The target is the sporulation protein YabP from a Clostridiales bacterium.

Target sequence: MNAERSRPEARKTHECAIRHREHIDITGVREVTSFDDGAVLLVTDCGDLTLEGDGLRVGTLDTDKGIISVDGKINALYYTDSIKKGRRGFFSRDKD

Starting binder, the first template: PSKEEIKRIFSDMQDEQNDIFSELMREAKEELARTGDEEEYERRAAEILKEFLKNMQSLTKEERRELEEAEAAQ

Predicted structure:
Amino acid sequence: MNAERSRPEARKTHECAIRHREHIDITGVREVTSFDDGAVLLVTDCGDLTLEGDGLRVGTLDTDKGIISVDGKINALYYTDSIKKGRRGFFSRDKD
Amino acid sequence: PSKEEIKRIFSDMQDEQNDIFSELMREAKEELARTGDEEEYERRAAEILKEFLKNMQSLTKEERRELEEAEAAQ
């Protein structure tokens, strides 16, 4: 029997801890999609996260544990969900 | 070396990697501004990010090993 397929234990807890608007610890990170000094885009266990700020830099990165810390002035943090297609499919644009 | 010295050494190396990353991204954005070639920018930015994340992860693993060795030696 193949037991290797089922131990993603630490990756399921997504949290954000902000200190003084100049440091953030983020867990539950699956992927860093984009990073620059003004914006960081992450795929997390709880959705896609955008962090906006000034002078953003990586402090600590542990991809095995899904952890990243970011230093810099934090201006905004928000999640972006994909549009759910089920019920809204009928209301797609009526034109080409 | 003490745990504090290990942490400072790796913090300096992380800062150096961040500086390199910032410079490469700045150059890529300047090139985009000159050429208008968004496809090339996206490819180049992804390369820069991938290498940066790889290097930062390597530093994290090395720091963890050094701290564990310092703990075991006390």

Everything below, structures and outcomes alike, is computed; no one has yet checked any of it at the bench.

Problem: Asn18, on the binder's first helix, lies against the target's Arg57, and its side chain hydrogen-bonds to the backbone of Val58. Arg64, on the second helix, forms a salt bridge with the target's Asp62 but sits close to the like-charged Lys65. A candidate carries two mutations, Asn18→Glu and Arg64→Asn. How does it compare with the template?

Solution: The pair is predicted to be strongly damaging, so the template stays as it is. The model does not settle on a placement for this candidate, so no new contacts can be read. Glu18 is longer than asparagine and adds a charge, which may suit this spot poorly, but the pair cannot show which mutation does the harm.

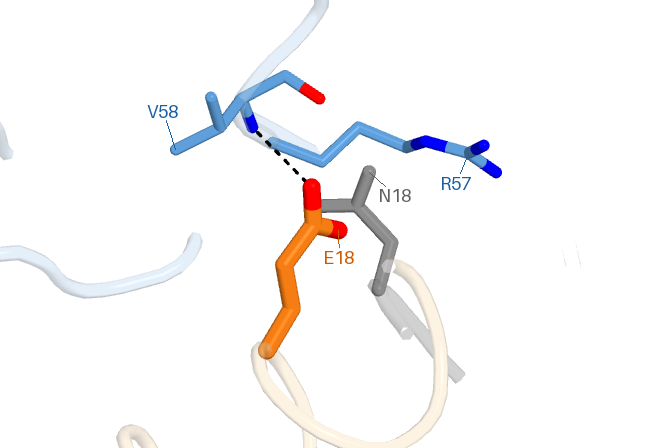
Close-up of Asn18→Glu, with the old side chain in gray, the new one in orange, and the target's Arg57 and Val58 in blue. Only one of the repeated predictions is pictured each time, with dashes for its possible hydrogen bonds; a bond that most other predictions lack is treated as absent in the text.

Problem: The same Asn18, touching Arg57 and bonded to the backbone of Val58, is now changed alone: Asn18→Lys. What does a positive charge do here?

Solution: This candidate is a far poorer predicted binder, and the template keeps Asn18. Again the model gives no reliable placement, so the fate of the old contacts is unknown. Lysine, like glutamate, is longer than asparagine and charged; a compact, neutral amide probably fits better beside Arg57 and Val58.

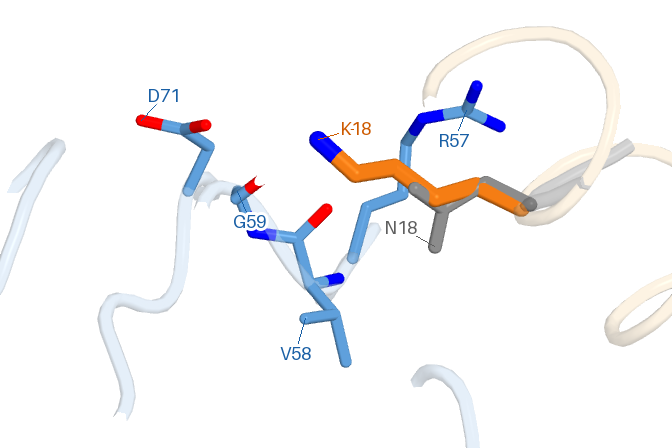
Close-up of Asn18→Lys, laid onto the earlier design's pose, with the target's Arg57, Val58, Gly59 and Asp71.

Problem: One residue along the first helix, the binder's Asp19 forms a salt bridge with the target's Arg57. The mutation Asp19→Ala trims that side chain to a methyl group. Does the interface miss it?

Solution: The mutation is expected to reduce affinity, and Asp19 stays in the template. Ala19 makes no lasting contact with the target. Losing an attraction between opposite charges may contribute, though the contacts alone do not prove that it accounts for the drop.

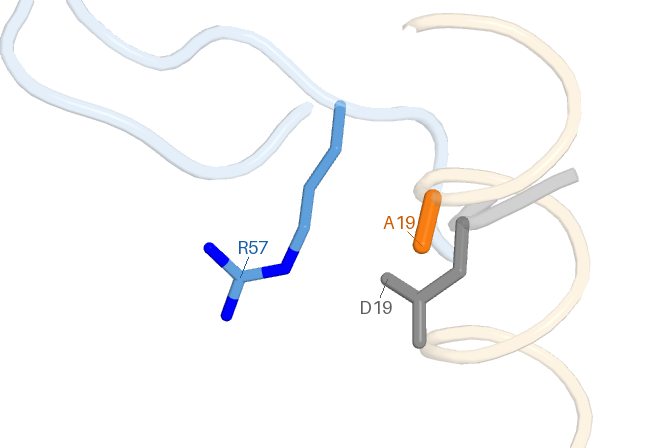
Close-up of Asp19→Ala, with the target's Arg57.

Problem: On the second helix, Leu49 rests against the target's Ser34, while the binder's Thr60 touches Leu61 and uses its side chain to hydrogen-bond to that residue's backbone. A candidate combines Leu49→Tyr with Thr60→Asn. What becomes of it?

Solution: It is predicted to be strongly damaging, and neither mutation is kept. With no dependable placement from the model, there are no new contacts to compare. Tyrosine is bulkier than leucine, and asparagine is more polar than threonine; either change might upset the fit, and the pair does not separate them.

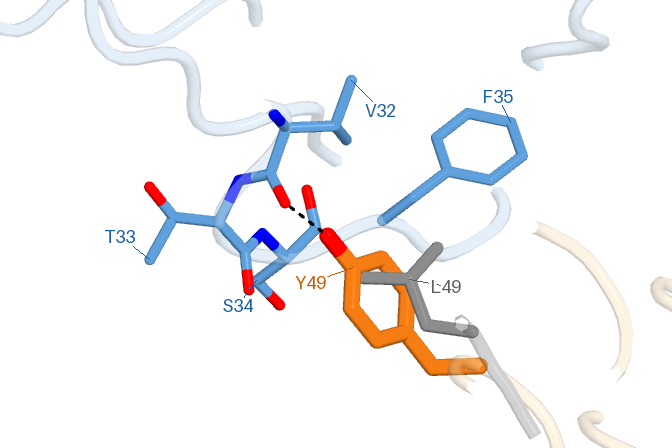
Close-up of Leu49→Tyr, with the target's Val32, Thr33, Ser34 and Phe35.

Problem: Phe52, in the middle of the second helix, lies against the target's Val58. The binder's Thr60, further along, still touches Leu61 and bonds to its backbone. The next candidate has Phe52→Met and Thr60→Val. Can two hydrophobic side chains take over?

Solution: Affinity is expected to fall sharply, so the template is unchanged. Met52 still touches Val58, but the binder's Val60 now meets the target's Thr60 instead of Leu61, and the hydrogen bond is gone. Gln57 picks up contact with Leu61. Valine has no hydroxyl group with which to replace that bond, a plausible part of the loss, but the share due to Met52 remains unknown.

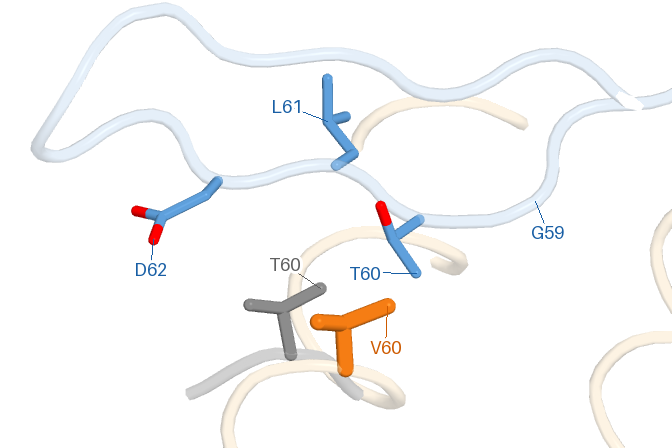
Close-up of Thr60→Val on the binder, with the target's Gly59, Thr60, Leu61 and Asp62.

Problem: Now the binder's Thr60 is changed by itself, to a longer hydrophobic residue: Thr60→Met. Its existing contacts are those with Leu61, including the bond to the backbone. Does extra length help?

Solution: The longer side chain makes a poorer predicted binder, and Thr60 remains. Met60 lies against the target's Thr60, the hydrogen bond to Leu61 is lost, and the binder's Met56 also loses its contact with Leu61. The likely reason is that methionine is bulkier and lacks threonine's hydroxyl.

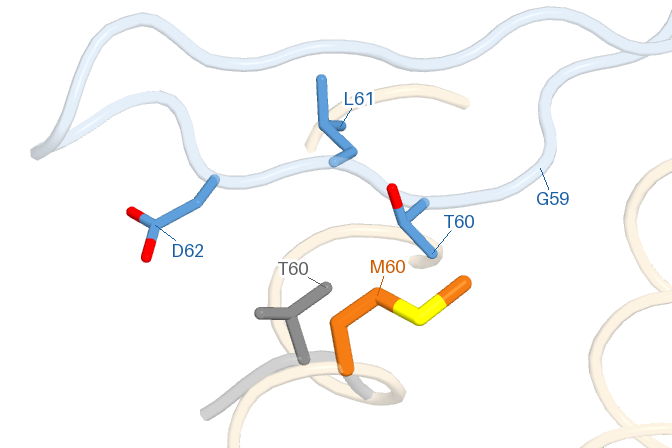
Close-up of Thr60→Met on the binder, with the target's Gly59, Thr60, Leu61 and Asp62.

Problem: Met56, on the second helix, touches the target's Val58 and Leu61. The mutation Met56→Ile keeps the side chain hydrophobic but makes it shorter and branched. What follows?

Solution: Met56→Ile is predicted to be advantageous, and the template now carries Ile56. The new side chain makes only light contact with Val58, Gly59, Thr60 and Leu61, while the binder's Gln14 gains a side-chain hydrogen bond to the backbone of Gly59. A more compact hydrophobic residue may simply fit better, though such light contacts do not fully explain the gain.

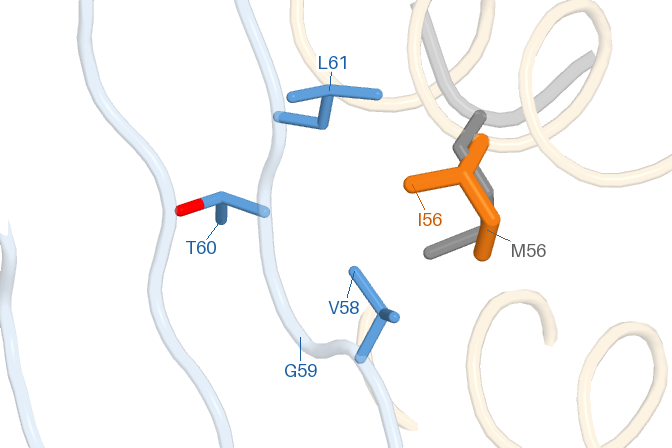
Close-up of Met56→Ile, with the target's Val58, Gly59, Thr60 and Leu61.

Problem: Glu63, near the end of the second helix, just grazes the target's Thr60. Would a hydrophobic residue make more of the position? The candidate is Glu63→Ile.

Solution: It is expected to reduce affinity, so Glu63 stays. Ile63 finds no lasting contact with the target. A hydrophobic side chain without a partner is probably a poor exchange for a charged one that water can surround.

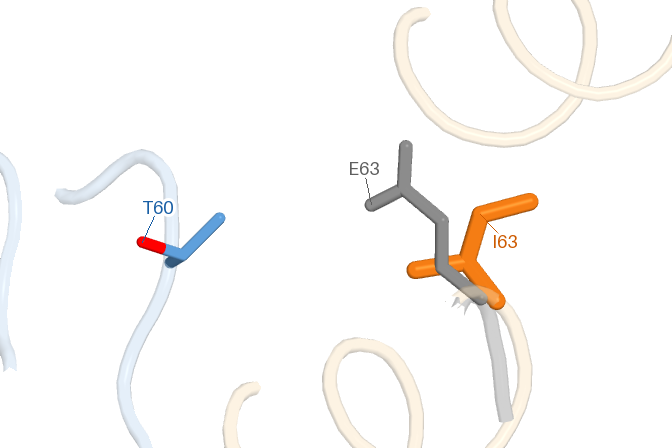
Close-up of Glu63→Ile, with the target's Thr60.

Problem: Two first-helix residues change together. Gln14 touches the target's Gly59 and hydrogen-bonds to its backbone; Phe21 lies against the target's Phe35. The mutations are Gln14→Ala and Phe21→Tyr. Does the pair pay off?

Solution: The candidate is a better predicted binder, and both mutations enter the template. Ala14 makes only slight contact with Val58 and Gly59. Tyr21 keeps its place against Phe35 and adds a side-chain hydrogen bond to that residue's backbone, while Ile56 now sits firmly against Leu61. The new bond is a visible gain that may help, but the credit cannot be divided between the two mutations.

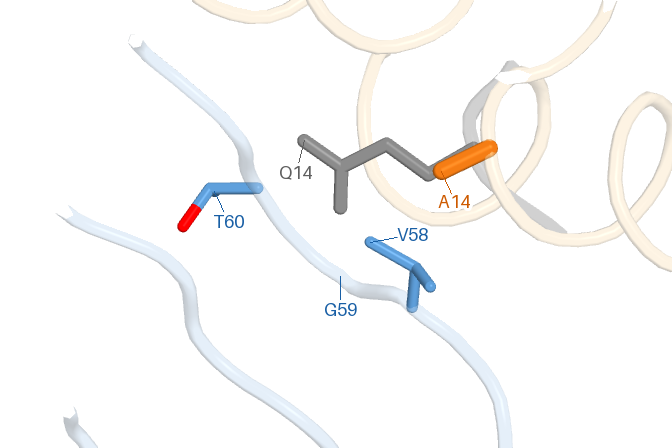
Close-up of Gln14→Ala, with the target's Val58, Gly59 and Thr60.

Problem: Arg64, late in the second helix, pairs with the target's Asp62 and also lies against Lys65. The mutation Arg64→Gln removes its charge but keeps a polar side chain. How much does the charge matter?

Solution: The change is predicted to be tolerated, with affinity about the same; the template keeps Arg64. Gln64 has only light contact with Asp62 and Lys65. Losing the attraction to Asp62 may be balanced by no longer holding a positive charge next to Lys65.

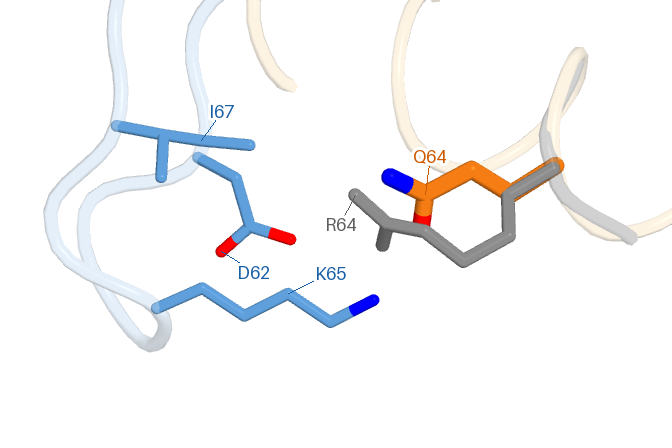
Close-up of Arg64→Gln, with the target's Asp62, Lys65 and Ile67.

Problem: In the current template, Phe52 touches both Phe35 and Val58 of the target. The mutation Phe52→Leu keeps the position hydrophobic but removes the ring. Is that enough?

Solution: Leucine is expected to reduce affinity here, and Phe52 is retained. Leu52 only skims Val58. Its neighbors shift to new partners, Leu49 to Phe35 and Ile56 to Val58, yet the prediction still falls. Leucine is smaller and not aromatic, so it probably fills the space less well.

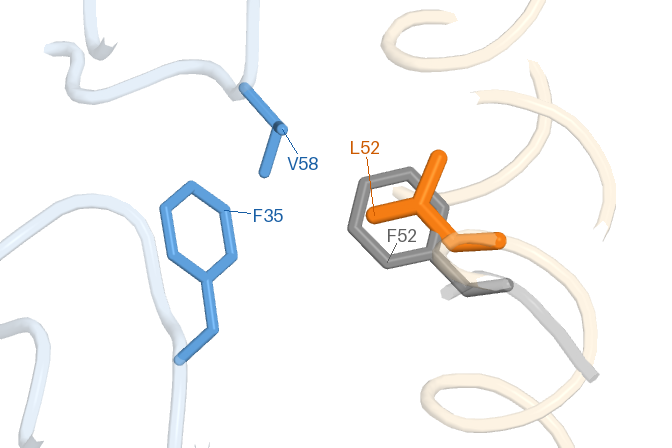
Close-up of Phe52→Leu, with the target's Phe35 and Val58.

Problem: Gln57, on the second helix, touches Leu61, Asp62 and Thr63 of the target, and its side chain hydrogen-bonds to Thr63, backbone included. Arg64 pairs with Asp62 and touches Lys65. What if Gln57→Glu and Arg64→Gln are made together?

Solution: The pair is predicted to be tolerated, with no clear change, and is not carried forward. Glu57 keeps all of Gln57's contacts and hydrogen bonds, but its negative charge now lies close to Asp62 and Asp64. Gln64 lightly touches Lys65. The preserved bonds may make up for the unfavorable charges.

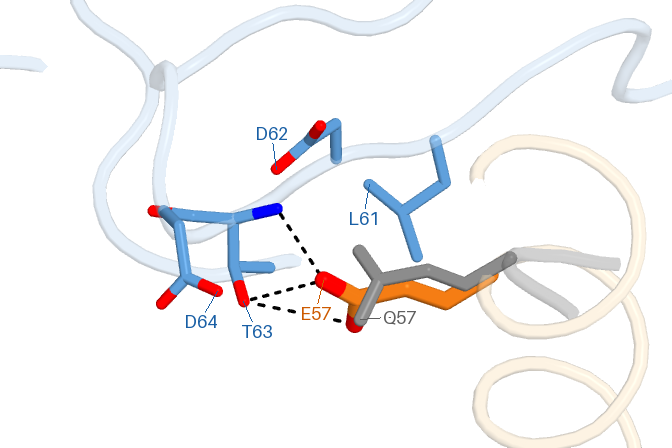
Close-up of Gln57→Glu, with the target's Leu61, Asp62, Thr63 and Asp64.

Problem: Asp19, still in its salt bridge with the target's Arg57, is replaced by a large aromatic residue: Asp19→Trp. Does bulk substitute for charge?

Solution: The predicted affinity is about the same, and the template keeps Asp19. Trp19 makes no steady contact with the target. The backbone hydrogen bond from the binder's Asp15 to Arg57 disappears, as does Gln57's packing against Thr63. The contacts do not explain why so many losses cost so little; they do suggest that the Asp19 salt bridge is not essential in this template.

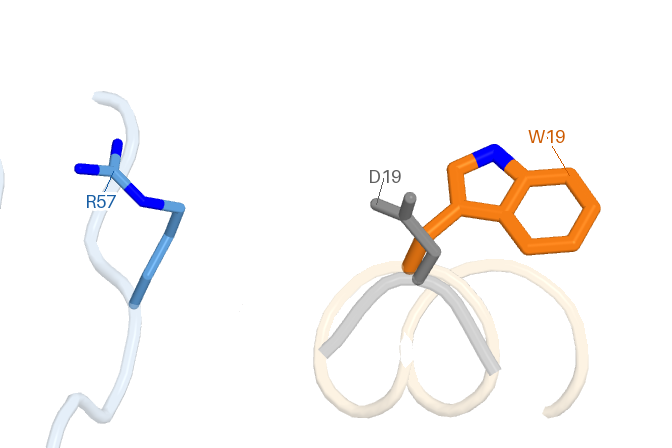
Close-up of Asp19→Trp, with the target's Arg57.

Problem: Lys29, toward the end of the first helix, comes lightly near the target's Asp36, and Phe52 lies against Phe35 and Val58. A candidate has Lys29→Glu and Phe52→Asn. What does this do to the interface?

Solution: It is predicted to be strongly damaging, and neither mutation is adopted. Glu29 has no steady partner, and Asn52 only brushes Val58. Ile56 swaps Leu61 for Val58, and Asp15 loses its backbone hydrogen bond to Arg57. A small polar side chain is probably a weak replacement for an aromatic ring beside hydrophobic residues, though Glu29 may share the blame.

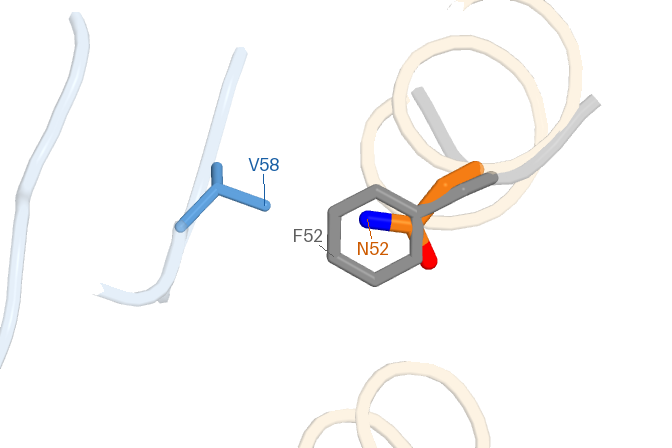
Close-up of Phe52→Asn, with the old binder laid onto the new pose, and the target's Val58.

Problem: Tyr21 touches the target's Phe35 and hydrogen-bonds to its backbone; Lys54, on the second helix, has no steady target contact. The candidate combines Tyr21→Phe with Lys54→Arg. Is the hydroxyl group missed?

Solution: The pair is predicted to be tolerated, at about the same affinity, and the template is left alone. Phe21 remains against Phe35 without the hydrogen bond, and Arg54, like Lys54, touches nothing steadily. The aromatic contact may therefore count for more than the bond, although a paired change cannot settle it.

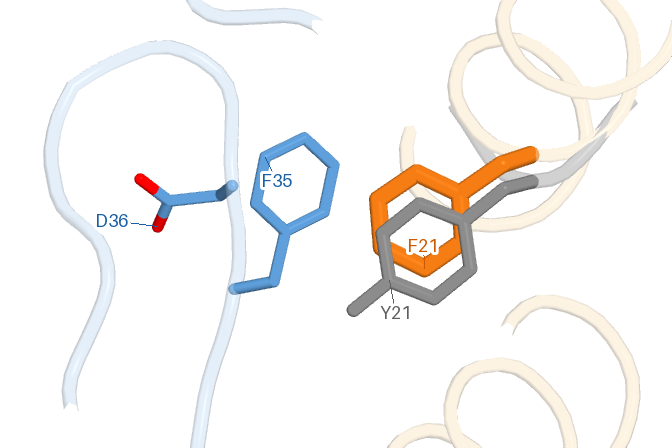
Close-up of Tyr21→Phe, with the target's Phe35 and Asp36.

Problem: Leu49 rests against the target's Ser34. The mutation Leu49→Lys puts a long, charged side chain there. Does Ser34, a polar residue, welcome it?

Solution: Lysine gives a poorer predicted binder, and Leu49 is kept. Lys49 still lies against Ser34, but Gln57 loses its packing against Thr63. The swap gives up a hydrophobic side chain for a charged one with no opposite charge among its contacts, which is probably unfavorable.

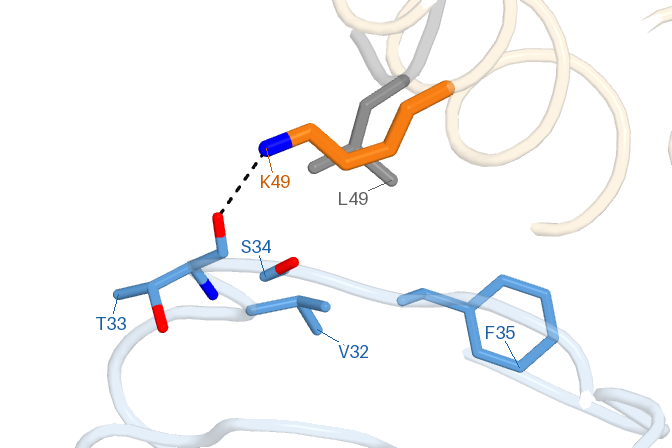
Close-up of Leu49→Lys, with the target's Val32, Thr33, Ser34 and Phe35.

Problem: Ile56 now sits against the target's Thr60 and Leu61. The mutation Ile56→Glu tests a negative charge at this position. Can it be accommodated?

Solution: Affinity is expected to drop severely, and Ile56 stays. The model finds no trustworthy placement for the candidate, so Glu56's contacts cannot be described. A charged side chain is probably a poor match for hydrophobic Leu61.

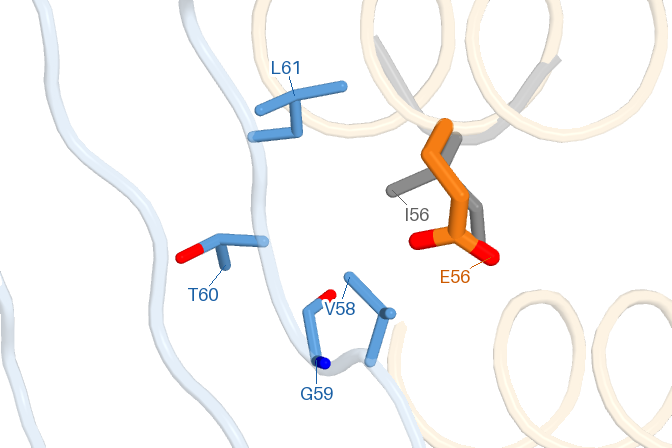
Close-up of Ile56→Glu, laid onto the earlier design's pose, with the target's Val58, Gly59, Thr60 and Leu61.

The best candidate overall is therefore the template carrying Gln14→Ala, Phe21→Tyr and Met56→Ile. It is predicted to bind far better than the starting binder, and the model is confident of its interface.

Final sequence: PSKEEIKRIFSDMADEQNDIYSELMREAKEELARTGDEEEYERRAAEILKEFLKNIQSLTKEERRELEEAEAAQ

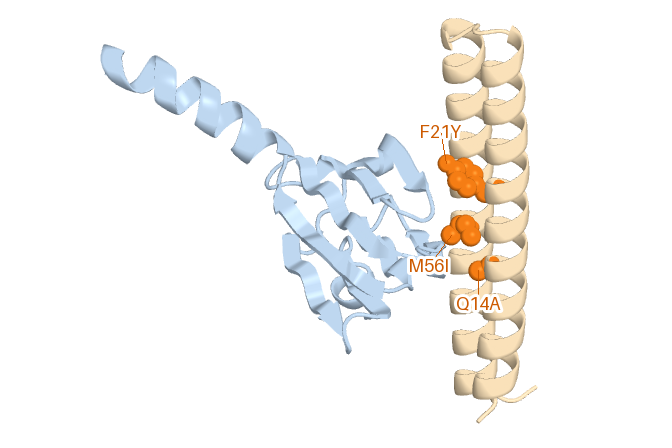
The whole final complex, with the target in pale blue, the binder in pale orange, and the side chains that differ from the start as orange spheres.

What does this target want from a binder? The predictions favor a hydrophobic stripe along the second helix. Position 52 favors phenylalanine: leucine alone is worse, and methionine and asparagine fail in pairs. Position 56 favors compact isoleucine over methionine and strongly disfavors glutamate. Position 49 favors leucine over lysine, and probably over tyrosine, which was tried only in a pair. Leu53, which touches Val32 and Leu61, was never varied, so its importance is untested.

Around that stripe, a few polar side chains appear to matter. Asn18 is best left as a short, neutral amide beside Arg57 and Val58, since lysine fails alone and glutamate fails in a pair. The binder's Thr60 is favored for its small size and its bond to Leu61's backbone; methionine is worse alone, and valine and asparagine do poorly in pairs. At position 21 an aromatic ring against Phe35 seems useful, with tyrosine and phenylalanine hard to separate.

Other positions look more forgiving. Arg64 can become glutamine at little predicted cost, and Gln57 tolerates glutamate when paired with that change. Asp19 is ambiguous: alanine hurts in the starting binder, while tryptophan is neutral in a later template. The salt bridges from Asp15 to Arg57 and from Lys61 to Asp64 are untested but reasonable to keep. Above all, the predictions advise against placing charge at positions 18, 49 or 56, shrinking Phe52, or adding a hydrophobic residue at position 63, where it finds no partner.